The target was a putative molybdopterin converting factor, subunit 1, from Lentilactobacillus parafarraginis. The site was a patch of loops bordered by helix and strand, and the binder was an antibody Fv.

Target sequence: MMEVPIKLFAMLQEQLGPEVVISLPDSVTPSLIKTAMATVYPTAKASIDTARVAINQTFAVENQRYRLTAHDEVAIIPPVSGG

Starting antibody: VH: EVKLHQSGAELVNPGASVKISCKAPGYSITKDATEWVKQRPGHGLEWIGEIYALFGLANYNEKFKDKATFTADTSSNTAYMQLSSLTSDDSAVYYCAKDDITYWGQGTTVTVSS VL: DIELTQSPSSMYASLGERVTITCKASQDIGDMLNWFQQKPGKSPKTLIYHADNLADGVPSRFSGSGSGQDYSLIISSLEFEDMGIYYCLQFFSTPFTFGGGTKLELK

Structure prediction before any mutation:
């Protein structure tokens, strides 16, 4: 487990602030990150479920495994309008 | 050194279910995913899927989604894989693994009788 | 799914010989590749993790190299106990997939 700062934008930033810190395994998937966030912040679950995960300013691939280090940047980016 | 211990060999009838356990004394099952792997002659090694015990989040290989079910008990530090509706194709050695398949269990042989 | 192609599928080698086994991925896997040795009746033993890191307790005659799609396992000087089957694994994306194996036998 490691403490990972998660950058937040748009409605998530308004609900939870610009950054939160959560505990994650070293090796993660986008689905795991979102599940962990929704577990810590259940009132934001709906907003988290519709958002996408980005790692180092690139949208993460759903089936891909990422081994996080202290140098990696993780963000949760709500969708643009249109649905 | 991480040592994974699996439950013992199983001889079972067709159509039955079997539940294999995996634990690692001194290694928390919440640290990373528990991976499950099948090995049989002529089919090589096949990844069945994984479970992140802390979140109860399972990810299955599509090939095994109707065959295997993963659970975990954090209080006993034990991960489980249940195999259902067993056929001769399920006769194999099954491994658990940790840390992106770096540490391996000793394997559990499942034999489905004819 | 990401396919891993190991070469050769089997080989014979002499004690002291340098042995190279290759694993080619169907796409770039970002060095997320492990190498295992398996002896008859035993579970796999990890030799190399993340393409080129030697696992604890593994002899220094083993090394890993490569990047992108092309990876190699090298035994600098073959010893009697190195007989067995060698596998690669990618853990870059699910489903995780293994190479078909390379059987290494002593002459």

Residues are numbered sequentially along each chain, without an antibody numbering scheme. All structures and binding effects here were inferred by computation, and none was observed experimentally.

In the starting model, target Arg65 formed salt bridges with heavy-chain Glu35, Glu50 and Asp100, while target Arg67 paired with heavy-chain Asp99 and Asp100. CDR-H2 lay across target Pro25 and the helix carrying Leu32, and CDR-L3 made backbone hydrogen bonds with target Asn63 and Arg65. Each candidate was built on the current lead, the best design up to that point, and compared with it.

The first candidate carried heavy-chain Leu57Ile in CDR-H2 and ranked far lower than the starting antibody. The leucine had rested against target Leu32, and with isoleucine the complex could not be modelled reliably. Isoleucine is similarly hydrophobic but branches closer to the backbone, which may have suited the loop poorly, though the contacts did not explain so large a drop.

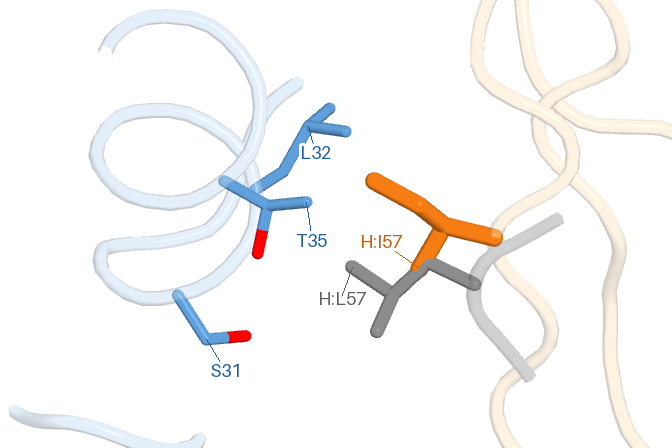
Heavy-chain Leu57Ile is shown with the old side chain in gray, the new one in orange, and target Ser31, Leu32 and Thr35 in blue. Each close-up shows one of several predicted models, with close polar atoms joined by dashes; some don't hold up in repeat predictions, and the text doesn't count them.

Heavy-chain Asp100Tyr, in CDR-H3, was predicted to diminish binding sharply. The aspartate had hydrogen-bonded to target Ser27 and formed salt bridges with target Arg65 and Arg67. The tyrosine version had no dependable placement on the target, probably because a neutral ring could not replace a compact negative charge between the arginines.

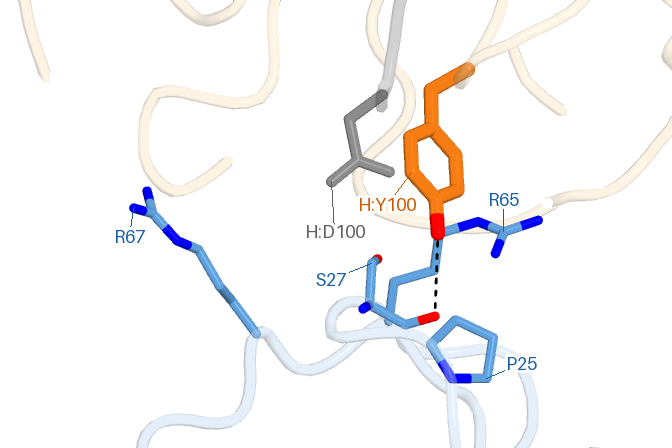
Heavy-chain Asp100Tyr is shown beside target Ser27, Arg65 and Arg67.

A candidate with heavy-chain Tyr52Asn in CDR-H2 ranked much worse. The tyrosine had lain against target Pro25 and Leu32 while hydrogen-bonding to target Arg65 and the backbone of target Ser27. No convincing complex emerged with asparagine, which can form hydrogen bonds but presumably lacked the reach and broad surface to serve both roles.

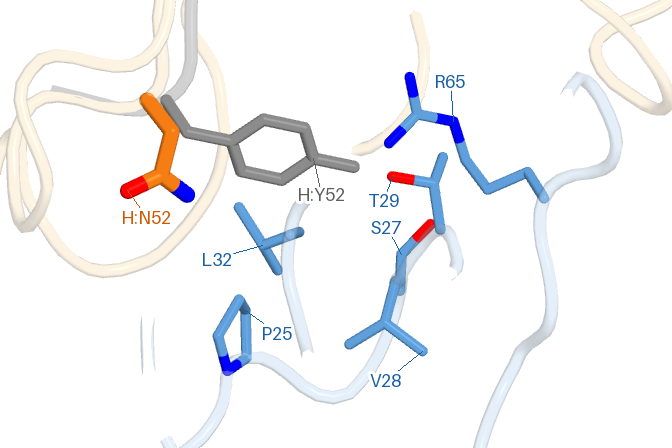
Heavy-chain Tyr52Asn appears with target Pro25, Ser27, Leu32 and Arg65.

At the same position, heavy-chain Tyr52Asp was inferior by the score, and the starting antibody remained the current lead. The binding geometry was again uncertain. An acid might seem a natural partner for target Arg65, but aspartate, like asparagine, was probably too short and polar to cover target Pro25 and Leu32.

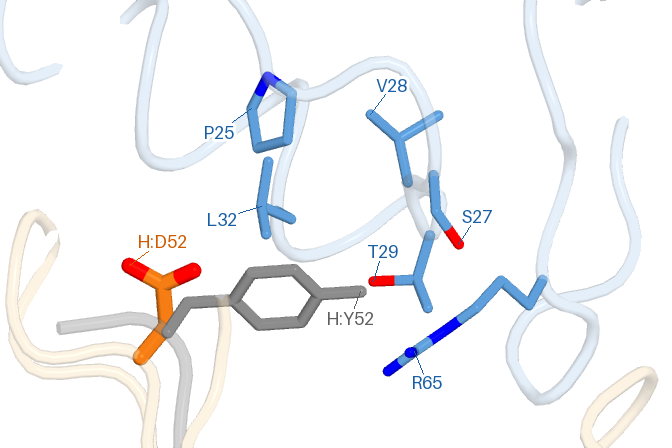
Heavy-chain Tyr52Asp appears with target Pro25, Ser27, Leu32 and Arg65.

Light-chain Met32Asp, in CDR-L1, ranked about level with the current lead and was not kept. The methionine had leaned on target Arg65, whereas the aspartate only grazed it and formed no salt bridge. This suggested that the methionine contact was dispensable, and that an opposite charge added little unless positioned to pair.

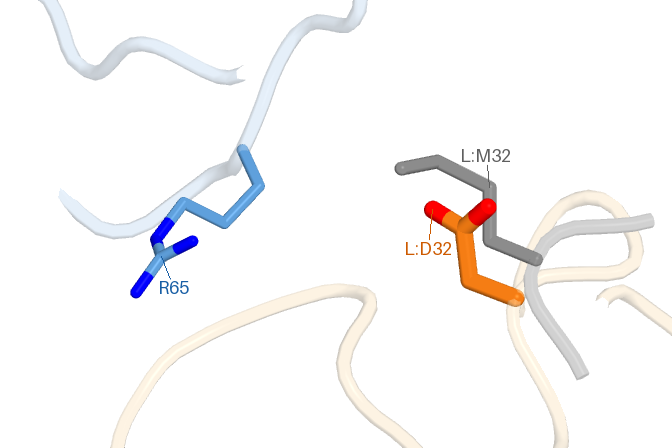
Light-chain Met32Asp is drawn next to target Arg65.

With light-chain Phe91Asn in CDR-L3, the next candidate ranked far higher and became the current lead. Both side chains had only marginal contact with target Arg65. Elsewhere, heavy-chain Phe55 gained packing against target Thr39, and light-chain Met32 lost its packing against target Arg65. These small shifts did not account for the size of the gain. Removing a bulky ring may have let the neighboring loops settle differently.

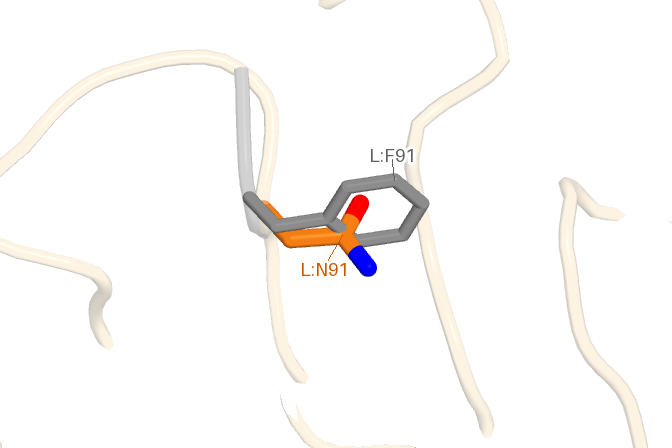
Light-chain Phe91Asn is shown with no target residue close enough to be drawn.

Heavy-chain Thr30Ser in CDR-H1 and light-chain Thr94Val in CDR-L3 came together, and the pair was expected to hurt. Heavy-chain position 30 merely brushed target Met1 and Pro25 with either residue. Light-chain Val94 kept the backbone-to-backbone hydrogen bond with target Asn63 but, having no hydroxyl, traded the threonine's side-chain hydrogen bond for packing against that residue. The decline could not be assigned to either swap alone, and both were dropped.

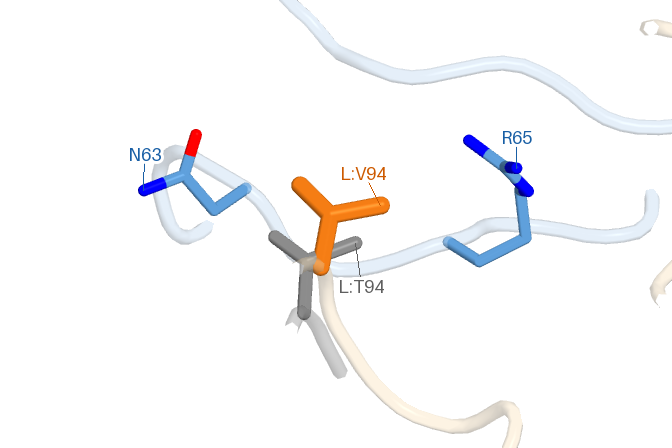
Light-chain Thr94Val is shown near target Asn63 and Arg65.

Heavy-chain Asp100Ser, in CDR-H3, ranked far below the current lead. Serine hardly reached target Ser27, Arg65 or Arg67, so the aspartate's hydrogen bond and salt bridges disappeared. Heavy-chain Phe55 also lost its contact with target Thr39. Since a small neutral residue and a large one had both fared badly here, the missing charge was the likeliest common cause.

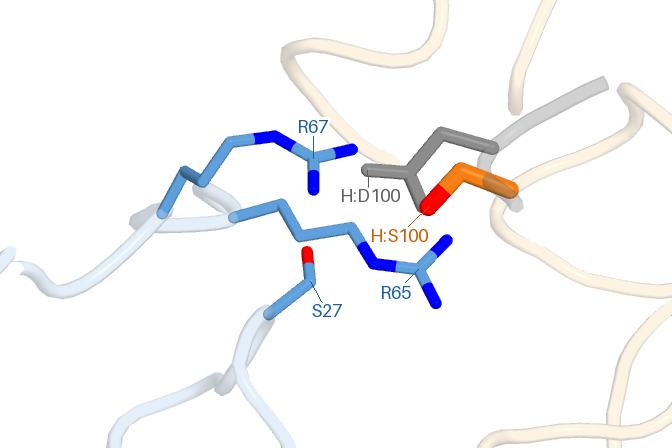
Heavy-chain Asp100Ser is drawn with target Ser27, Arg65 and Arg67.

The swap heavy-chain Glu50Gln, in CDR-H2, was predicted to diminish binding. Glutamine has nearly the shape of glutamate without its charge, and the salt bridge to target Arg65 gave way to no consistent contact. Heavy-chain Glu35 also lost its bridge to that arginine, and heavy-chain Tyr52 lost its hydrogen bonds to the target. In return, light-chain Met32 packed against target Arg65 and Arg67, and the light-chain Asn91 backbone hydrogen-bonded to target Arg65, but these gains apparently fell short. The glutamate seemed to hold a wider polar network in place.

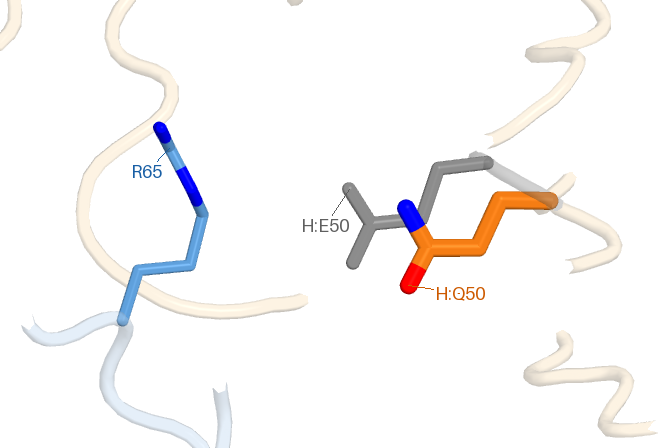
Heavy-chain Glu50Gln is shown beside target Arg65.

A candidate combining heavy-chain Lys31Tyr in CDR-H1 with heavy-chain Leu57Ala in CDR-H2 ranked worse. The lysine had skimmed target Pro25 and Asp26, and the tyrosine skimmed only the proline. The alanine lay against target Thr35 instead of Leu32. Heavy-chain Phe55 lost its contact with target Thr35, and heavy-chain Asp99 lost its salt bridge to target Arg67, although light-chain Met32 gained packing on that arginine. Poorer coverage of the helix may have contributed, but the two swaps were not tested separately.

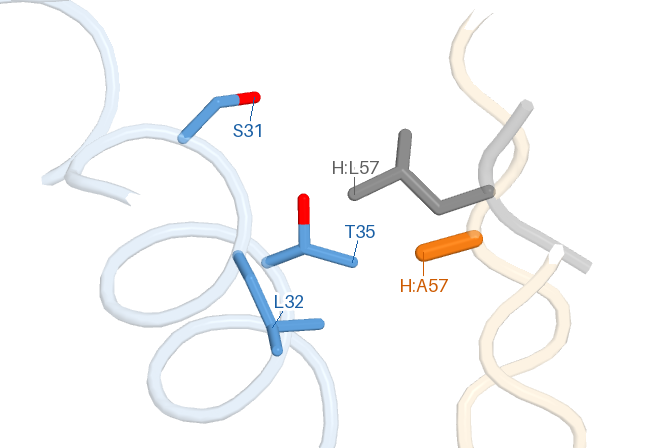
Heavy-chain Leu57Ala appears with target Ser31, Leu32 and Thr35.

Light-chain Thr94Leu, in CDR-L3, was superior by the score and joined light-chain Phe91Asn in the current lead. Leucine preserved the backbone-to-backbone hydrogen bond with target Asn63 and gave up the one made by the threonine hydroxyl, while heavy-chain Phe55 slipped away from target Thr35. No new contact explained the improvement. The hydroxyl was evidently dispensable, so its loss alone was an unlikely reason for the earlier result with valine.

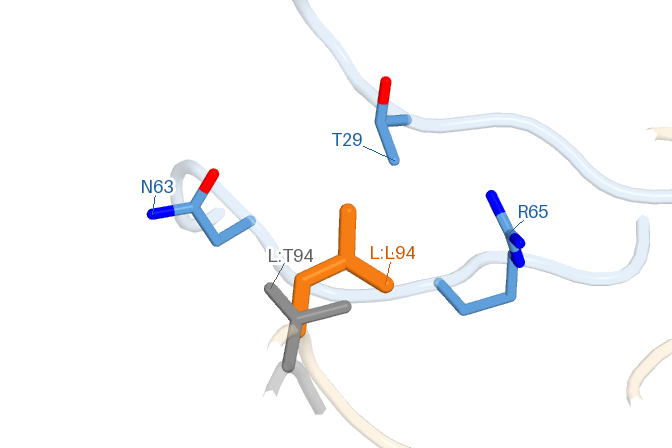
Light-chain Thr94Leu is drawn with target Thr29, Asn63 and Arg65.

Heavy-chain Leu54Ile in CDR-H2, paired with heavy-chain Asp100Thr in CDR-H3, was expected to hurt badly. In the current lead, the leucine touched target Met1, while the aspartate hydrogen-bonded to target Ser27 and lay against target Arg65 and Arg67, bridging to both. The candidate gave no trustworthy model of the complex. Losing the acid fitted the earlier results at that position, though the isoleucine could have contributed too.

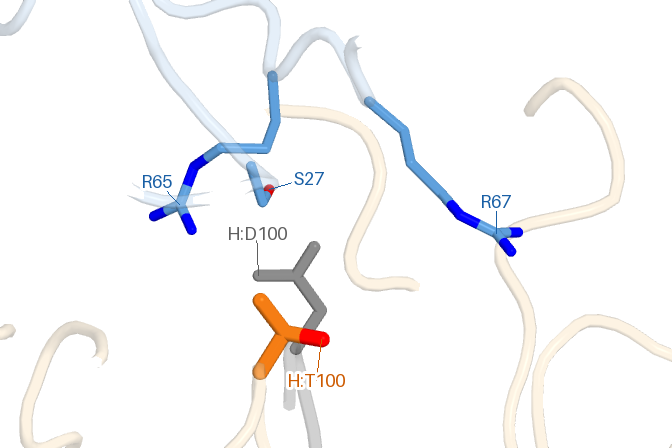
Heavy-chain Asp100Thr is shown with target Ser27, Arg65 and Arg67.

Heavy-chain Glu50Trp, in CDR-H2, ranked much lower. The glutamate had formed a salt bridge with target Arg65, and with tryptophan the antibody could not be placed with any certainty. Like glutamine, tryptophan removed the charge, and its bulk may also have crowded the space that received the arginine.

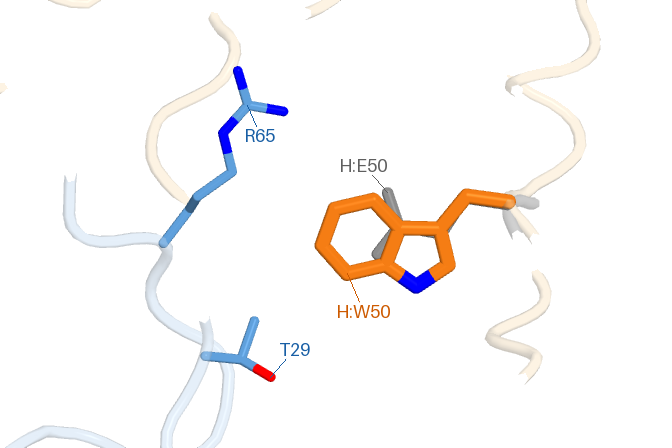
Heavy-chain Glu50Trp appears beside target Thr29 and Arg65.

Another candidate combined heavy-chain Leu54Ile in CDR-H2 with light-chain Leu94Ala in CDR-L3 and was far inferior by the score. The isoleucine retained only a glancing contact with target Met1, while the alanine kept the backbone hydrogen bond to target Asn63. Target Arg65 lost packing from heavy-chain Asp100 and gained it from light-chain Met32. Both candidates containing heavy-chain Ile54 had fallen steeply, which cast suspicion on it, but the smaller light-chain side chain could also have been responsible here.

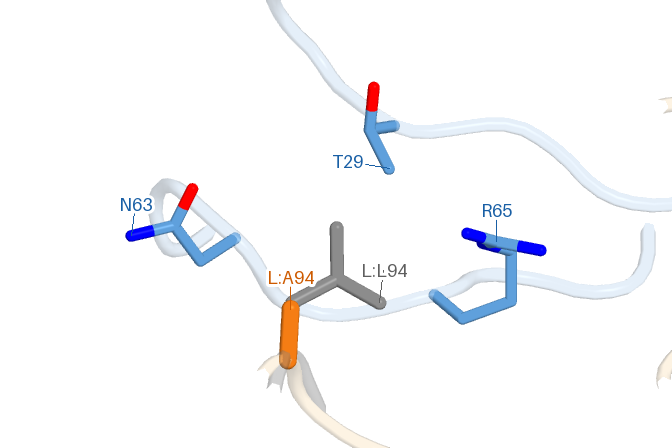
Light-chain Leu94Ala is shown near target Thr29, Asn63 and Arg65.

Heavy-chain Phe55Tyr in CDR-H2 and light-chain Ser93Met in CDR-L3 were together predicted to boost binding, and both entered the current lead. The phenylalanine had rested on target Pro25, Leu32 and Ala36. The tyrosine instead lay against target Ser23, Ala36 and Thr39 and hydrogen-bonded to the backbone of that serine, so it spanned helix and strand. The methionine packed against target Asn63 and Gln64, which the shorter light-chain serine had scarcely reached. Heavy-chain Leu54 also gained contact with target Leu24 and Pro25, and heavy-chain Leu57 with target Ser31. Either swap, or both, could have supplied the benefit.

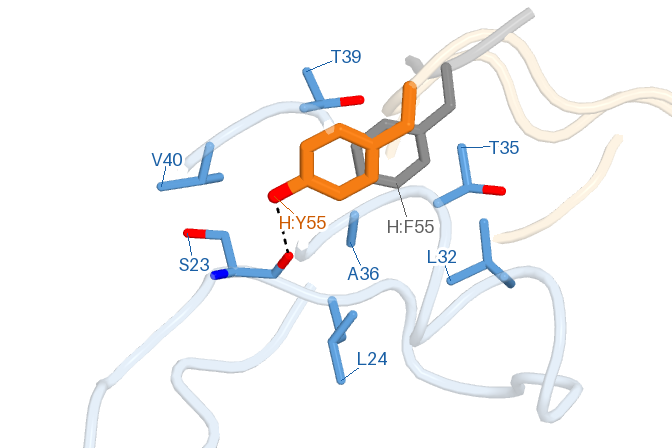
Heavy-chain Phe55Tyr is drawn with target Ser23, Leu32, Ala36 and Thr39.

That candidate was the best overall and ranked far higher than the starting antibody. It carried heavy-chain Phe55Tyr and light-chain Phe91Asn, Ser93Met and Thr94Leu. Its interface was predicted with confidence and also showed light-chain Leu94 packing against target Asn63, and heavy-chain Lys31 forming a salt bridge and a backbone hydrogen bond with target Asp26.

Final antibody: VH: EVKLHQSGAELVNPGASVKISCKAPGYSITKDATEWVKQRPGHGLEWIGEIYALYGLANYNEKFKDKATFTADTSSNTAYMQLSSLTSDDSAVYYCAKDDITYWGQGTTVTVSS VL: DIELTQSPSSMYASLGERVTITCKASQDIGDMLNWFQQKPGKSPKTLIYHADNLADGVPSRFSGSGSGQDYSLIISSLEFEDMGIYYCLQNFMLPFTFGGGTKLELK

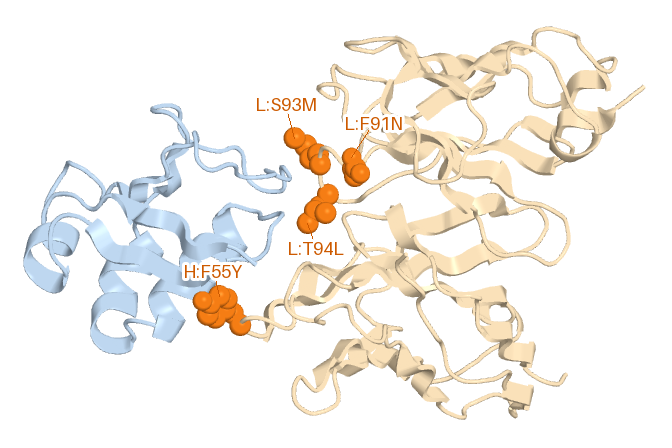
The whole final complex is shown with the target in pale blue, the antibody in pale orange, and the side chains that differ from the start as orange spheres.

For this target, the predictions favored an acidic center, with heavy-chain Glu35, Glu50, Asp99 and Asp100 gathered around target Arg65 and Arg67. Beside it, they favored aromatic and aliphatic side chains over the target's Pro25 loop, strand and helix: tyrosines able to both pack and hydrogen-bond at heavy-chain positions 52 and 55, and leucines at 54 and 57. In the light chain, the preferred CDR-L3 kept Phe92 and Phe96 against target Gln64 and Arg65 and preserved its backbone hydrogen bonds to that loop. It had asparagine rather than phenylalanine at 91 and longer hydrophobic side chains at 93 and 94, although light-chain Met93 and heavy-chain Tyr55 were supported only as a pair. The predictions argued against neutralizing heavy-chain Glu50 or Asp100, replacing heavy-chain Tyr52 with a short polar residue, and treating isoleucine as a safe substitute for leucine at heavy-chain position 57 or, less certainly, 54.